The starting design was a nanobody directed at a phage protein from Enterobacterales.

Target sequence: MTENEWLDGLRGLPDEAILKLHFSLQEKIKKHYKMRDKANNLNKAIEYCKQQIALSPLAISALKRNQAMYNDGEFFAPSHYGYKQYSVILKKKKDLDELDRIKKKMINEGWRIS

Starting nanobody: DVQLVESGGGLVQPGGSLRLSCAASESIISDQPMAWYRQGPGEQRELVAVIFFPDNFYYADSVKGRFTISRDNAKNMVYLLMSNLRPEDTAVYYCNRLKREPWGQGTQVTVSS

Predicted complex (target, then binder):
């Protein structure tokens, strides 16, 4: 199943369901990265990062429809845990081409840079 | 193409329980979100529940607390445990890979006093 096919299946879900998935992936990344020295946990953390990053266009759109995300009419963009964690992993691996790619993707989608 | 076969429907009294089953023809459902939908008479198909991962779920407000979605990847099965059933739960129930063709025949659930 390609990334676009996976995303196409999700586009019909309510915003609540998309955001439930988004934050669940964040928690799975934290769990597996904490245990990264054991078994297959680092690989699972990487896979969940990639899934949260693939979901990011739908997640940011869902957040933009939530009025609680606005201050004085301006969207208060949150940070994205999957981008942040994957960047740490890529820096440690010195995979700078992929790091540059995902940083550009994150900025283009409008997530907080910090 | 993956074929999905729903079963376990029937006639039940209000307050009763049923367990619906969804059998997949191939093992590909273990890697995908799976959902239950339902369609009442004259209505459009509506989302009931989604299982994203073994411990990550979404439920429509109308069924939250009464229905439980689960899966058994070894058997290629997805389940919907329905409890405290109400007449408004009457519908044909379908499992699906998030609104992807093909749909199965569904299984009829009728809640009637």
């Amino acid at each position: 199943m390609t990334e676009n096919e996976w995303l196409d299946g999700l586009r019909g879900l309510p915003d609540e369901a998309i955001l439930k998935l988004h934050f669940s992936l964040q928690e799975k990344i934290k769990k597996h990265y904490k245990m990264r020295d054991k078994a297959n946990n680092l690989n699972k953390a990487i896979e969940y990062c990639k899934q949260q990053i693939a979901l990011s266009p739908l997640a940011i759109s869902a957040l933009k429809r939530n009025q609680a995300m606005y201050n004085d009419g301006e969207f208060f963009a949150p940070s994205h845990y999957g981008y942040k964690q994957y960047s740490v992993i890529l820096k440690k691996k010195k995979d700078l081409d992929e790091l540059d790619r995902i940083k550009k993707k994150m900025i283009n989608e409008g997530w907080r840079i910090s | 193409d993956v074929q999905l076969v729903e079963s376990g429907g029937g006639l039940v009294q209000p307050g009763g329980s049923l367990r619906l089953s969804c059998a997949a023809s191939e093992s590909i459902i273990s890697d995908q979100p799976m959902a239950w939908y339902r369609q009442g008479p004259g209505e459009q198909r509506e989302l009931v529940a989604v299982i994203f991962f073994p411990d990550n779920f979404y439920y429509a407000d109308s069924v939250k607390g009464r229905f439980t979605i689960s899966r058994d990847n070894a058997k290629n099965m997805v389940y919907l445990l329905m409890s405290n059933l109400r007449p408004e739960d009457t519908a044909v129930y379908y499992c699906n890979r998030l609104k992807r063709e093909p749909w199965g025949q569904g299984t009829q659930v009728t809640v009637s006093s």

With each chain numbered sequentially, the binder's CDR2 loop laid Phe52 against target Leu13, Ala17 and Leu21, Phe53 against Leu21, Leu25, Lys28 and Tyr48, and Tyr58 against Pro14, Glu16 and Ala17. On this mostly helical surface, binder Asn56 hydrogen-bonded to Ser24, while Asp55 and framework Lys64 formed salt bridges with Lys28 and Glu16, respectively. Framework Leu47 met target Pro14, and CDR3's Leu98 covered Gly9, Leu10 and Leu13.

All structures and outcomes here are model predictions, untested by experiment. Each design was built on the running best, initially this nanobody, and compared with it.

## Design 1

Replacing binder proline 33 with tryptophan and aspartate 55 with tyrosine decreased predicted affinity. Pro33, in CDR1, had grazed target Trp6. No reliable pose emerged, but neutral tyrosine could not have kept the salt bridge to Lys28.

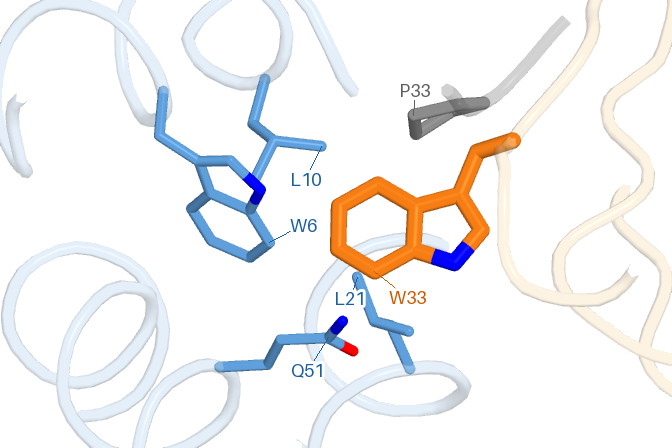
Proline 33 (gray) to tryptophan (orange), with target Trp6, Leu10, Leu21 and Gln51 (blue). Each close-up shows one of several predicted models, with close polar atoms joined by dashes; only those that persist from model to model count as bonds in the text.

## Design 2

Glutamine 32 to glycine, phenylalanine 53 to valine and phenylalanine 57 to glycine together lowered predicted affinity and left the placement uncertain. Gln32 and Phe57 had only brushed target Met1 and Lys20, so losing Phe53's hydrophobic packing seemed the likelier cost.

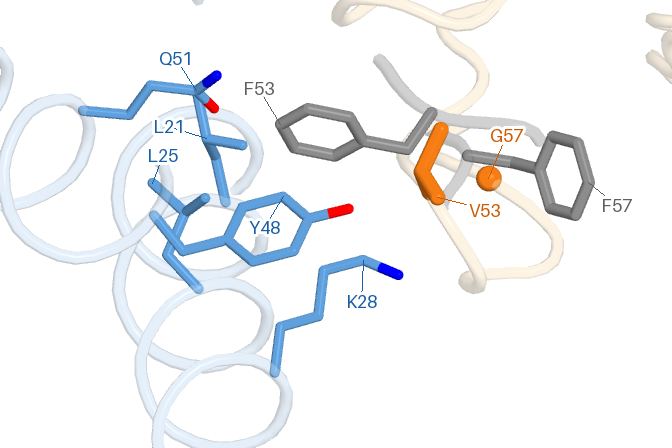
Phenylalanines 53 and 57 to valine and glycine, with target Leu21, Leu25 and Tyr48.

## Design 3

With phenylalanine 53 to leucine, aspartate 55 to asparagine and tyrosine 58 to tryptophan, predicted affinity decreased. Both the ring and the charge beside target Lys28 were gone, though without a dependable pose the cause stayed open.

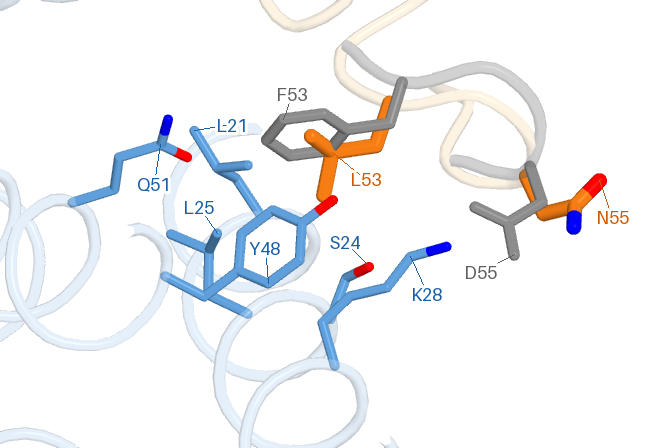
Phenylalanine 53 to leucine and aspartate 55 to asparagine, with target Leu25 and Lys28.

## Design 4

Changing phenylalanine 53 to valine and phenylalanine 57 to glutamine reduced predicted affinity. The new contacts were unresolved; valine may have been too short to span target Leu21, Leu25 and Tyr48.

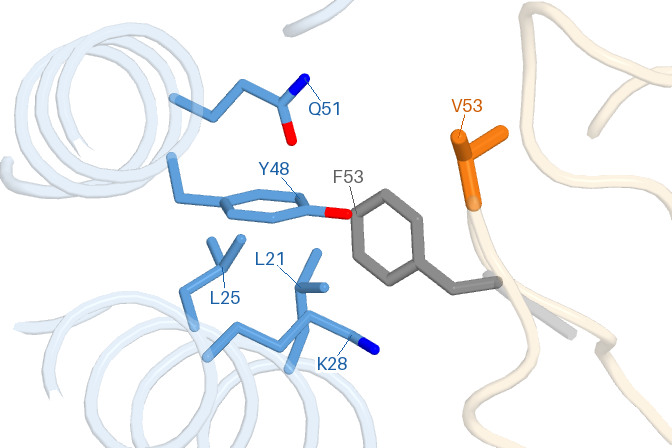
Phenylalanine 53 to valine, overlaid on the earlier pose, with target Leu21, Leu25 and Tyr48.

## Design 5

This design combined phenylalanine 53 to asparagine, asparagine 56 to tryptophan and arginine 100 to glutamine. Predicted affinity fell, with no clear binding arrangement. Polar asparagine probably suited the target's leucines poorly, and Asn56's hydrogen bond to Ser24 was given up.

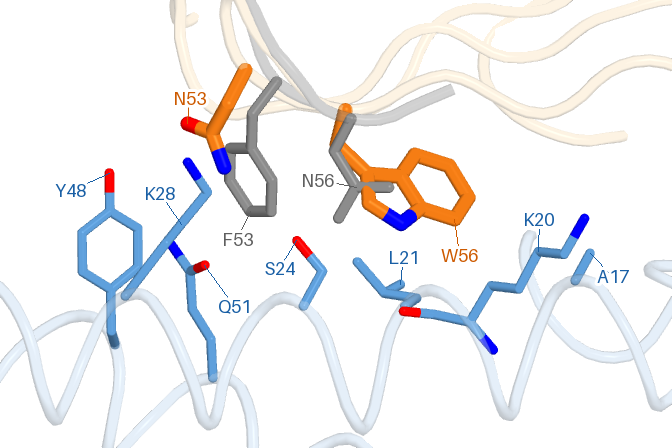
Phenylalanine 53 to asparagine and asparagine 56 to tryptophan, with target Leu21 and Ser24.

## Design 6

Phenylalanine 52 to tryptophan, paired with tyrosine 58 to methionine, decreased predicted affinity. Both original rings had rested on target Ala17. The variant could not be placed reliably, leaving crowding at 52 and lost aromatic packing at 58 as possibilities.

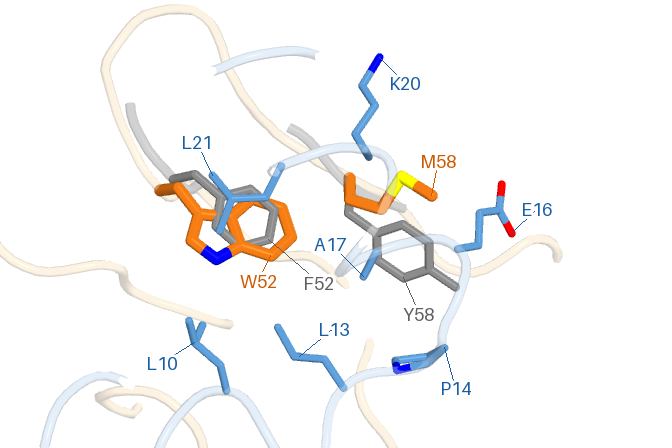
Phenylalanine 52 to tryptophan and tyrosine 58 to methionine, overlaid on the earlier pose, with target Leu13, Pro14 and Ala17.

## Design 7

After phenylalanine 52 to tyrosine and phenylalanine 53 to alanine, predicted affinity dropped. Although the geometry was uncertain, a hydroxyl near target Leu13 and Leu21 could be costly to bury, and alanine may have left Leu25 uncovered.

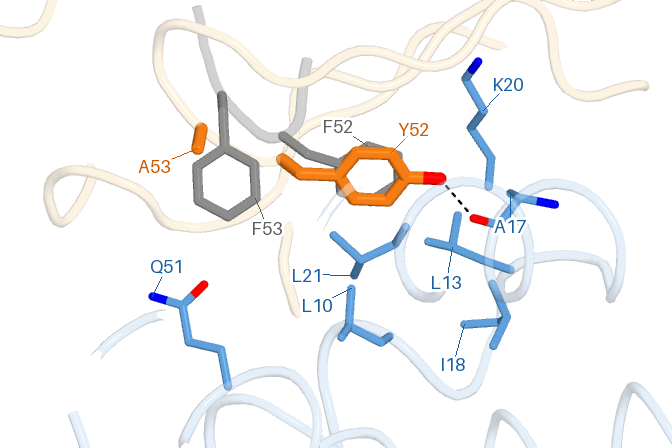
Phenylalanines 52 and 53 to tyrosine and alanine, with target Leu13, Ala17 and Leu21.

## Design 8

Phenylalanine 53 to serine and leucine 98 to tyrosine brought a large decrease in predicted affinity. No trustworthy pose remained, perhaps because the hydrophobic contacts around target Leu25 and Leu10 were disturbed at once.

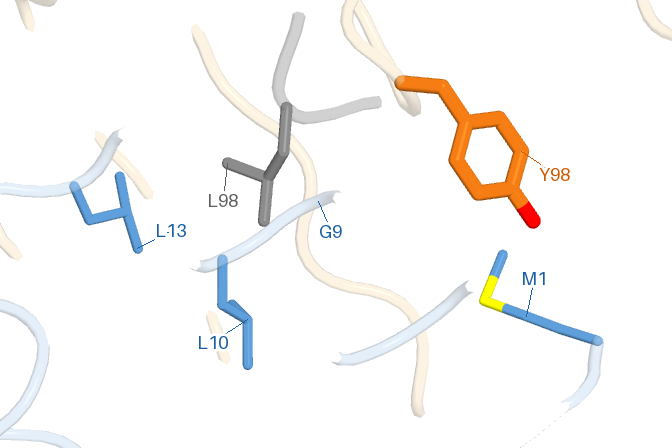
Leucine 98 to tyrosine, overlaid on the earlier pose, with target Gly9, Leu10 and Leu13.

## Design 9

The replacements were proline 33 to methionine, phenylalanine 53 to asparagine and leucine 98 to glutamine, and predicted affinity decreased. The interface was poorly defined, but amides facing the target's leucines would probably shed water without finding hydrogen-bond partners.

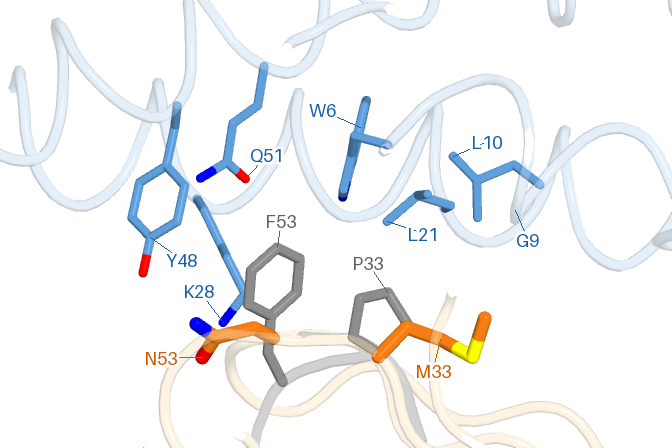
Phenylalanine 53 to asparagine and proline 33 to methionine, overlaid on the earlier pose, with target Trp6 and Leu21.

## Design 10

Glutamine 32 to tyrosine, tyrosine 58 to tryptophan and arginine 100 to threonine lowered predicted affinity. Tyr58 had lain against target Pro14, while Gln32 and Arg100 had skimmed Met1. Lacking a credible new pose, the contacts offered no explanation.

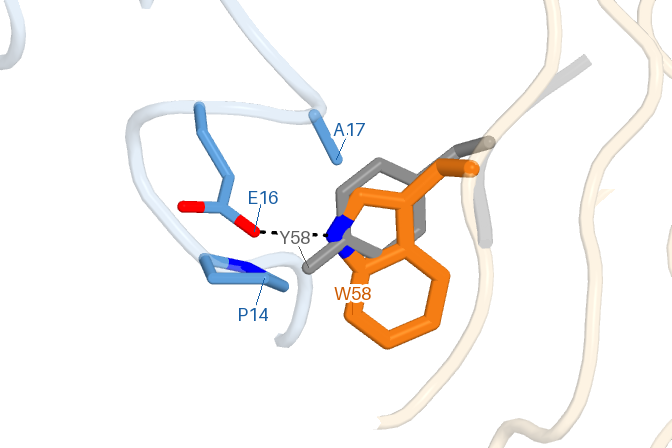
Tyrosine 58 to tryptophan, with target Pro14, Glu16 and Ala17.

## Design 11

When asparagine 56 went to threonine, tyrosine 58 to glycine and leucine 98 to tryptophan, predicted affinity decreased sharply. The placement was unclear, but glycine offered target Pro14 no side chain, and tryptophan may have been too bulky beside Gly9 and Leu10.

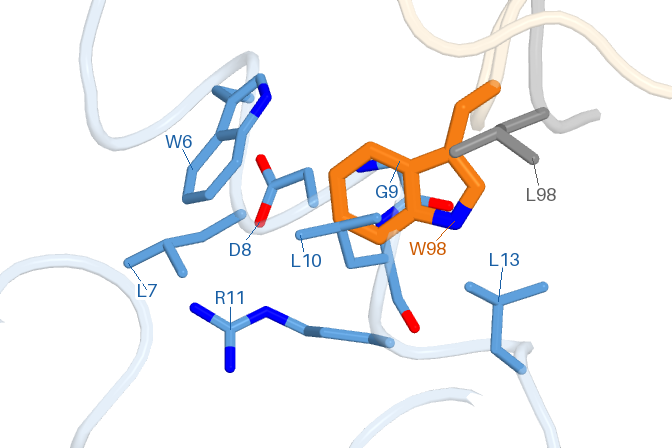
Leucine 98 to tryptophan, overlaid on the earlier pose, with target Gly9, Leu10 and Leu13.

## Design 12

Converting both glutamine 32 and arginine 100 to phenylalanine reduced predicted affinity and gave no settled pose. The originals had scarcely reached target Met1, so this edge may have offered the rings little shelter from water.

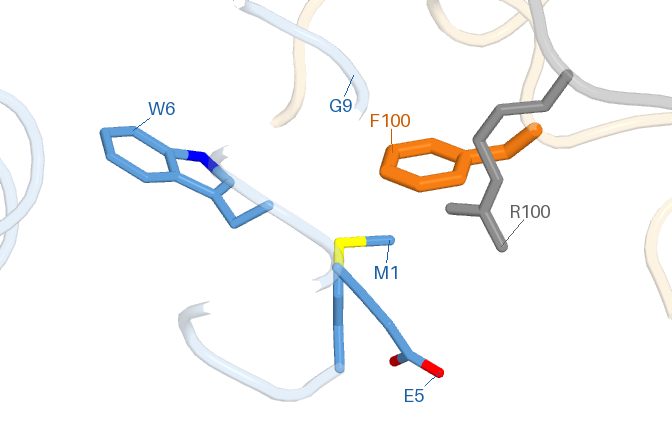
Arginine 100 to phenylalanine, with target Met1, Glu5 and Trp6.

## Design 13

Glutamine 32 to glutamate and tyrosine 58 to tryptophan greatly increased predicted affinity, making this the running best. Glu32 pressed more fully against target Met1. Trp58 kept the contacts with Pro14, Glu16 and Ala17 and added a hydrogen bond to Glu16, as suits a broad ring carrying an NH donor. Yet Trp58 had also appeared in designs 3 and 10, so any benefit apparently depended on the accompanying replacements.

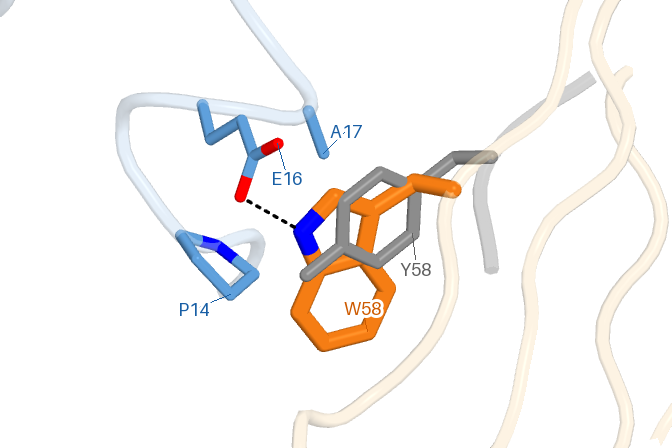
Tyrosine 58 to tryptophan, with target Pro14, Glu16 and Ala17.

## Design 14

With proline 54 to isoleucine and asparagine 56 to alanine, predicted affinity increased, and both joined the running best. In design 13, Asn56 had contacted target Ser24 and hydrogen-bonded to Lys20's backbone; alanine merely grazed both. Neither residue at 54 held a consistent contact, so the contacts did not explain the gain.

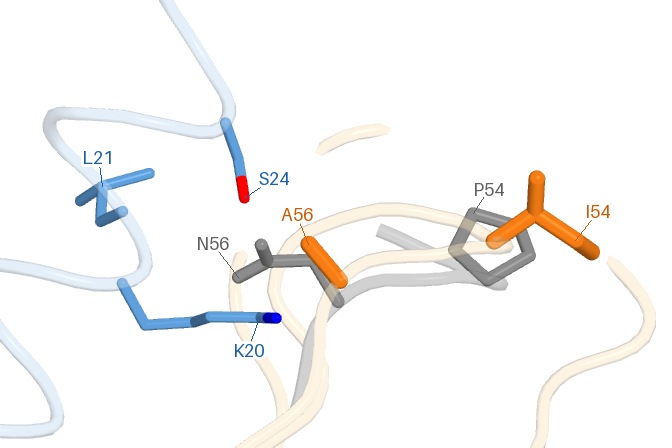
Asparagine 56 to alanine and proline 54 to isoleucine, with target Lys20, Leu21 and Ser24.

## Design 15

Glutamate 32 to serine and phenylalanine 57 to proline left predicted affinity about level, and neither was kept. Ser32 lost target Met1, while position 57 still brushed Lys20. Binder Phe53 traded Leu21, Leu25 and Lys28 for Trp6 and Gln51, and Ile54 reached Leu21, possibly compensating.

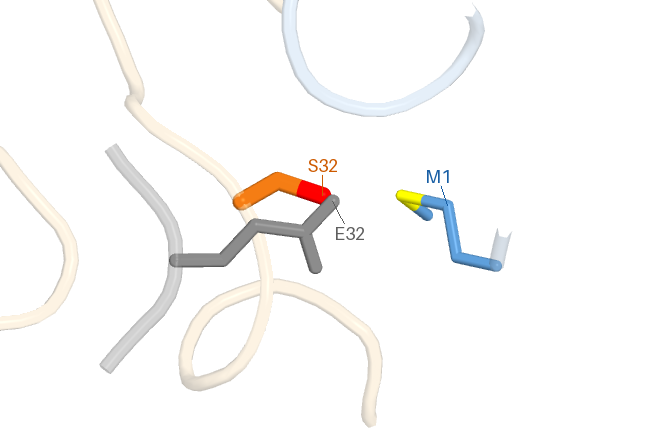
Glutamate 32 to serine, with target Met1.

## Design 16

After phenylalanine 53 to isoleucine and arginine 100 to asparagine, predicted affinity was essentially unchanged, so design 14 stayed the running best. The pose shifted and both positions disengaged, costing Arg100's contacts with target Met1 and the Glu5 backbone. Asp55's salt bridge also broke. Binder Ile54, however, took over Leu21, Ser24 and Leu25 from Phe53, plausibly offsetting the losses.

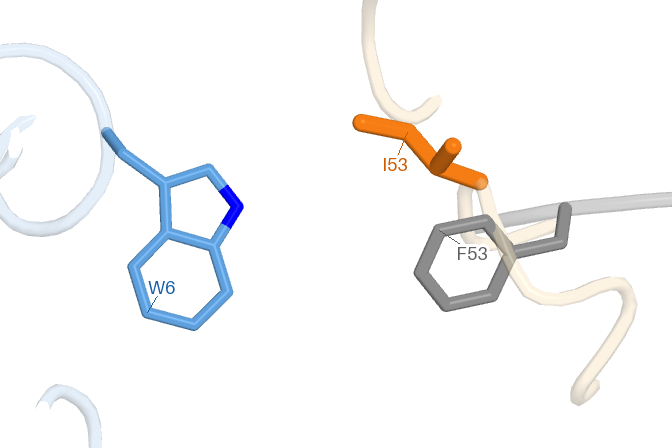
Phenylalanine 53 to isoleucine, the old binder overlaid on the new pose, with target Trp6.

## Design 17

Glutamate 32 to arginine and arginine 97 to glycine made little difference to predicted affinity and were not retained. Gly97 lost a glancing contact with target Met1, but Arg32 still rested there, suggesting that negative charge was unnecessary. In a shifted pose, binder Phe53 left Leu21, Leu25 and Lys28 for Trp6, while Ile54 gained Leu21 and Pro33 gained Leu10.

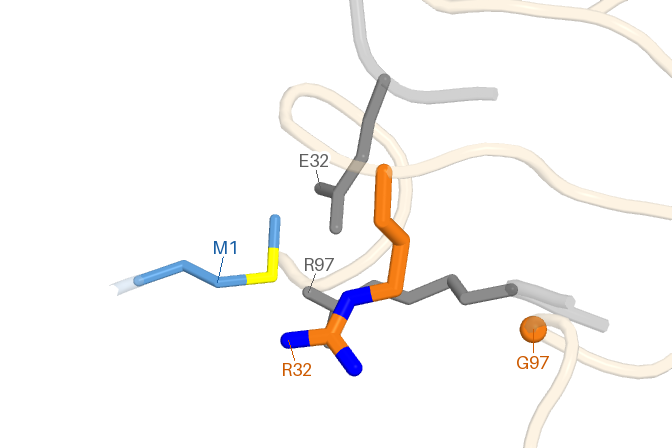
Glutamate 32 to arginine and arginine 97 to glycine, with target Met1.

## Design 18

Glutamate 32 to asparagine, with phenylalanines 53 and 57 both to alanine, increased predicted affinity and gave a new running best. Asn32 and Ala57 lightly touched target Met1 and Lys20, respectively, and Asp55's salt bridge disappeared. Ala53 made no lasting contact, but Ile54 settled onto Leu21, Ser24 and Leu25. That substitute hydrophobic side chain may explain why Ala53 was tolerated here, whereas design 7 still had Pro54.

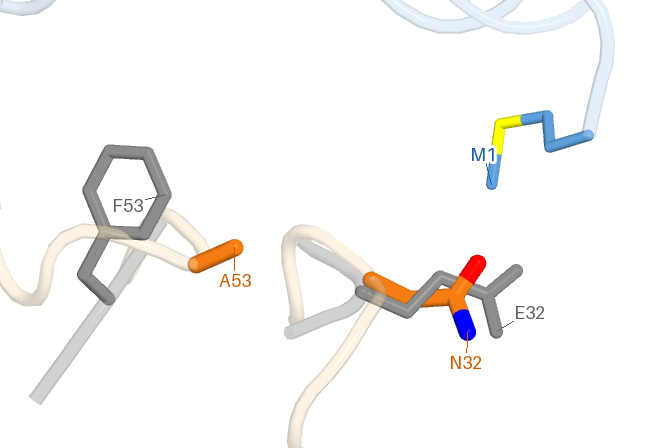
Phenylalanine 53 to alanine and glutamate 32 to asparagine, the old binder overlaid on the new pose, with target Met1.

## What the target asks of a binder

Design 18 was the best overall, with predicted affinity far above the start. It carried Asn32, Ala53, Ile54, Ala56, Ala57 and Trp58.

Final sequence: DVQLVESGGGLVQPGGSLRLSCAASESIISDNPMAWYRQGPGEQRELVAVIFAIDAAWYADSVKGRFTISRDNAKNMVYLLMSNLRPEDTAVYYCNRLKREPWGQGTQVTVSS

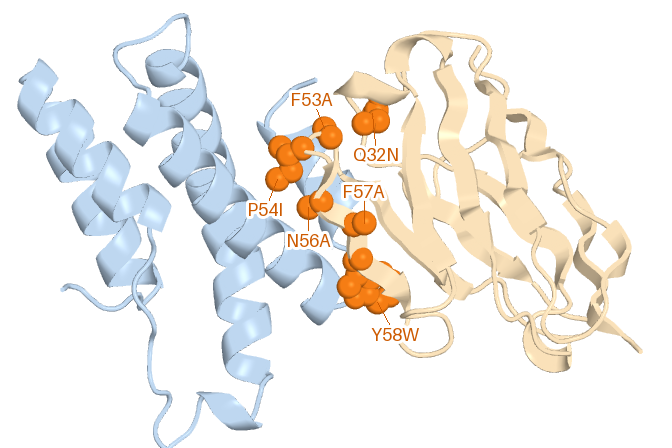
The final complex, with the target pale blue, the binder pale orange and side chains differing from the start as orange spheres.

The predictions favored hydrophobic cover for target Leu21, Leu25 and Tyr48, supplied by binder Phe53 or, finally, by Ile54 beside a small residue at 53. They also favored Phe52 over Leu13, Ala17 and Leu21, and Trp58 over Pro14 with its hydrogen bond to Glu16. Binder Leu47, Leu98 and Ala56 added nonpolar contacts with Pro14, Leu13 and Lys20, respectively. Lys64 kept its salt bridge to Glu16 despite the like charge of binder Asp61 near that glutamate, whereas the bridge to Lys28 was dispensable.

The predictions argued against removing Phe53 with no neighbor to take over, enlarging Phe52, removing the ring at 58, or putting aromatic or polar residues at 98. Because replacements always came in groups, each of these preferences remains an inference.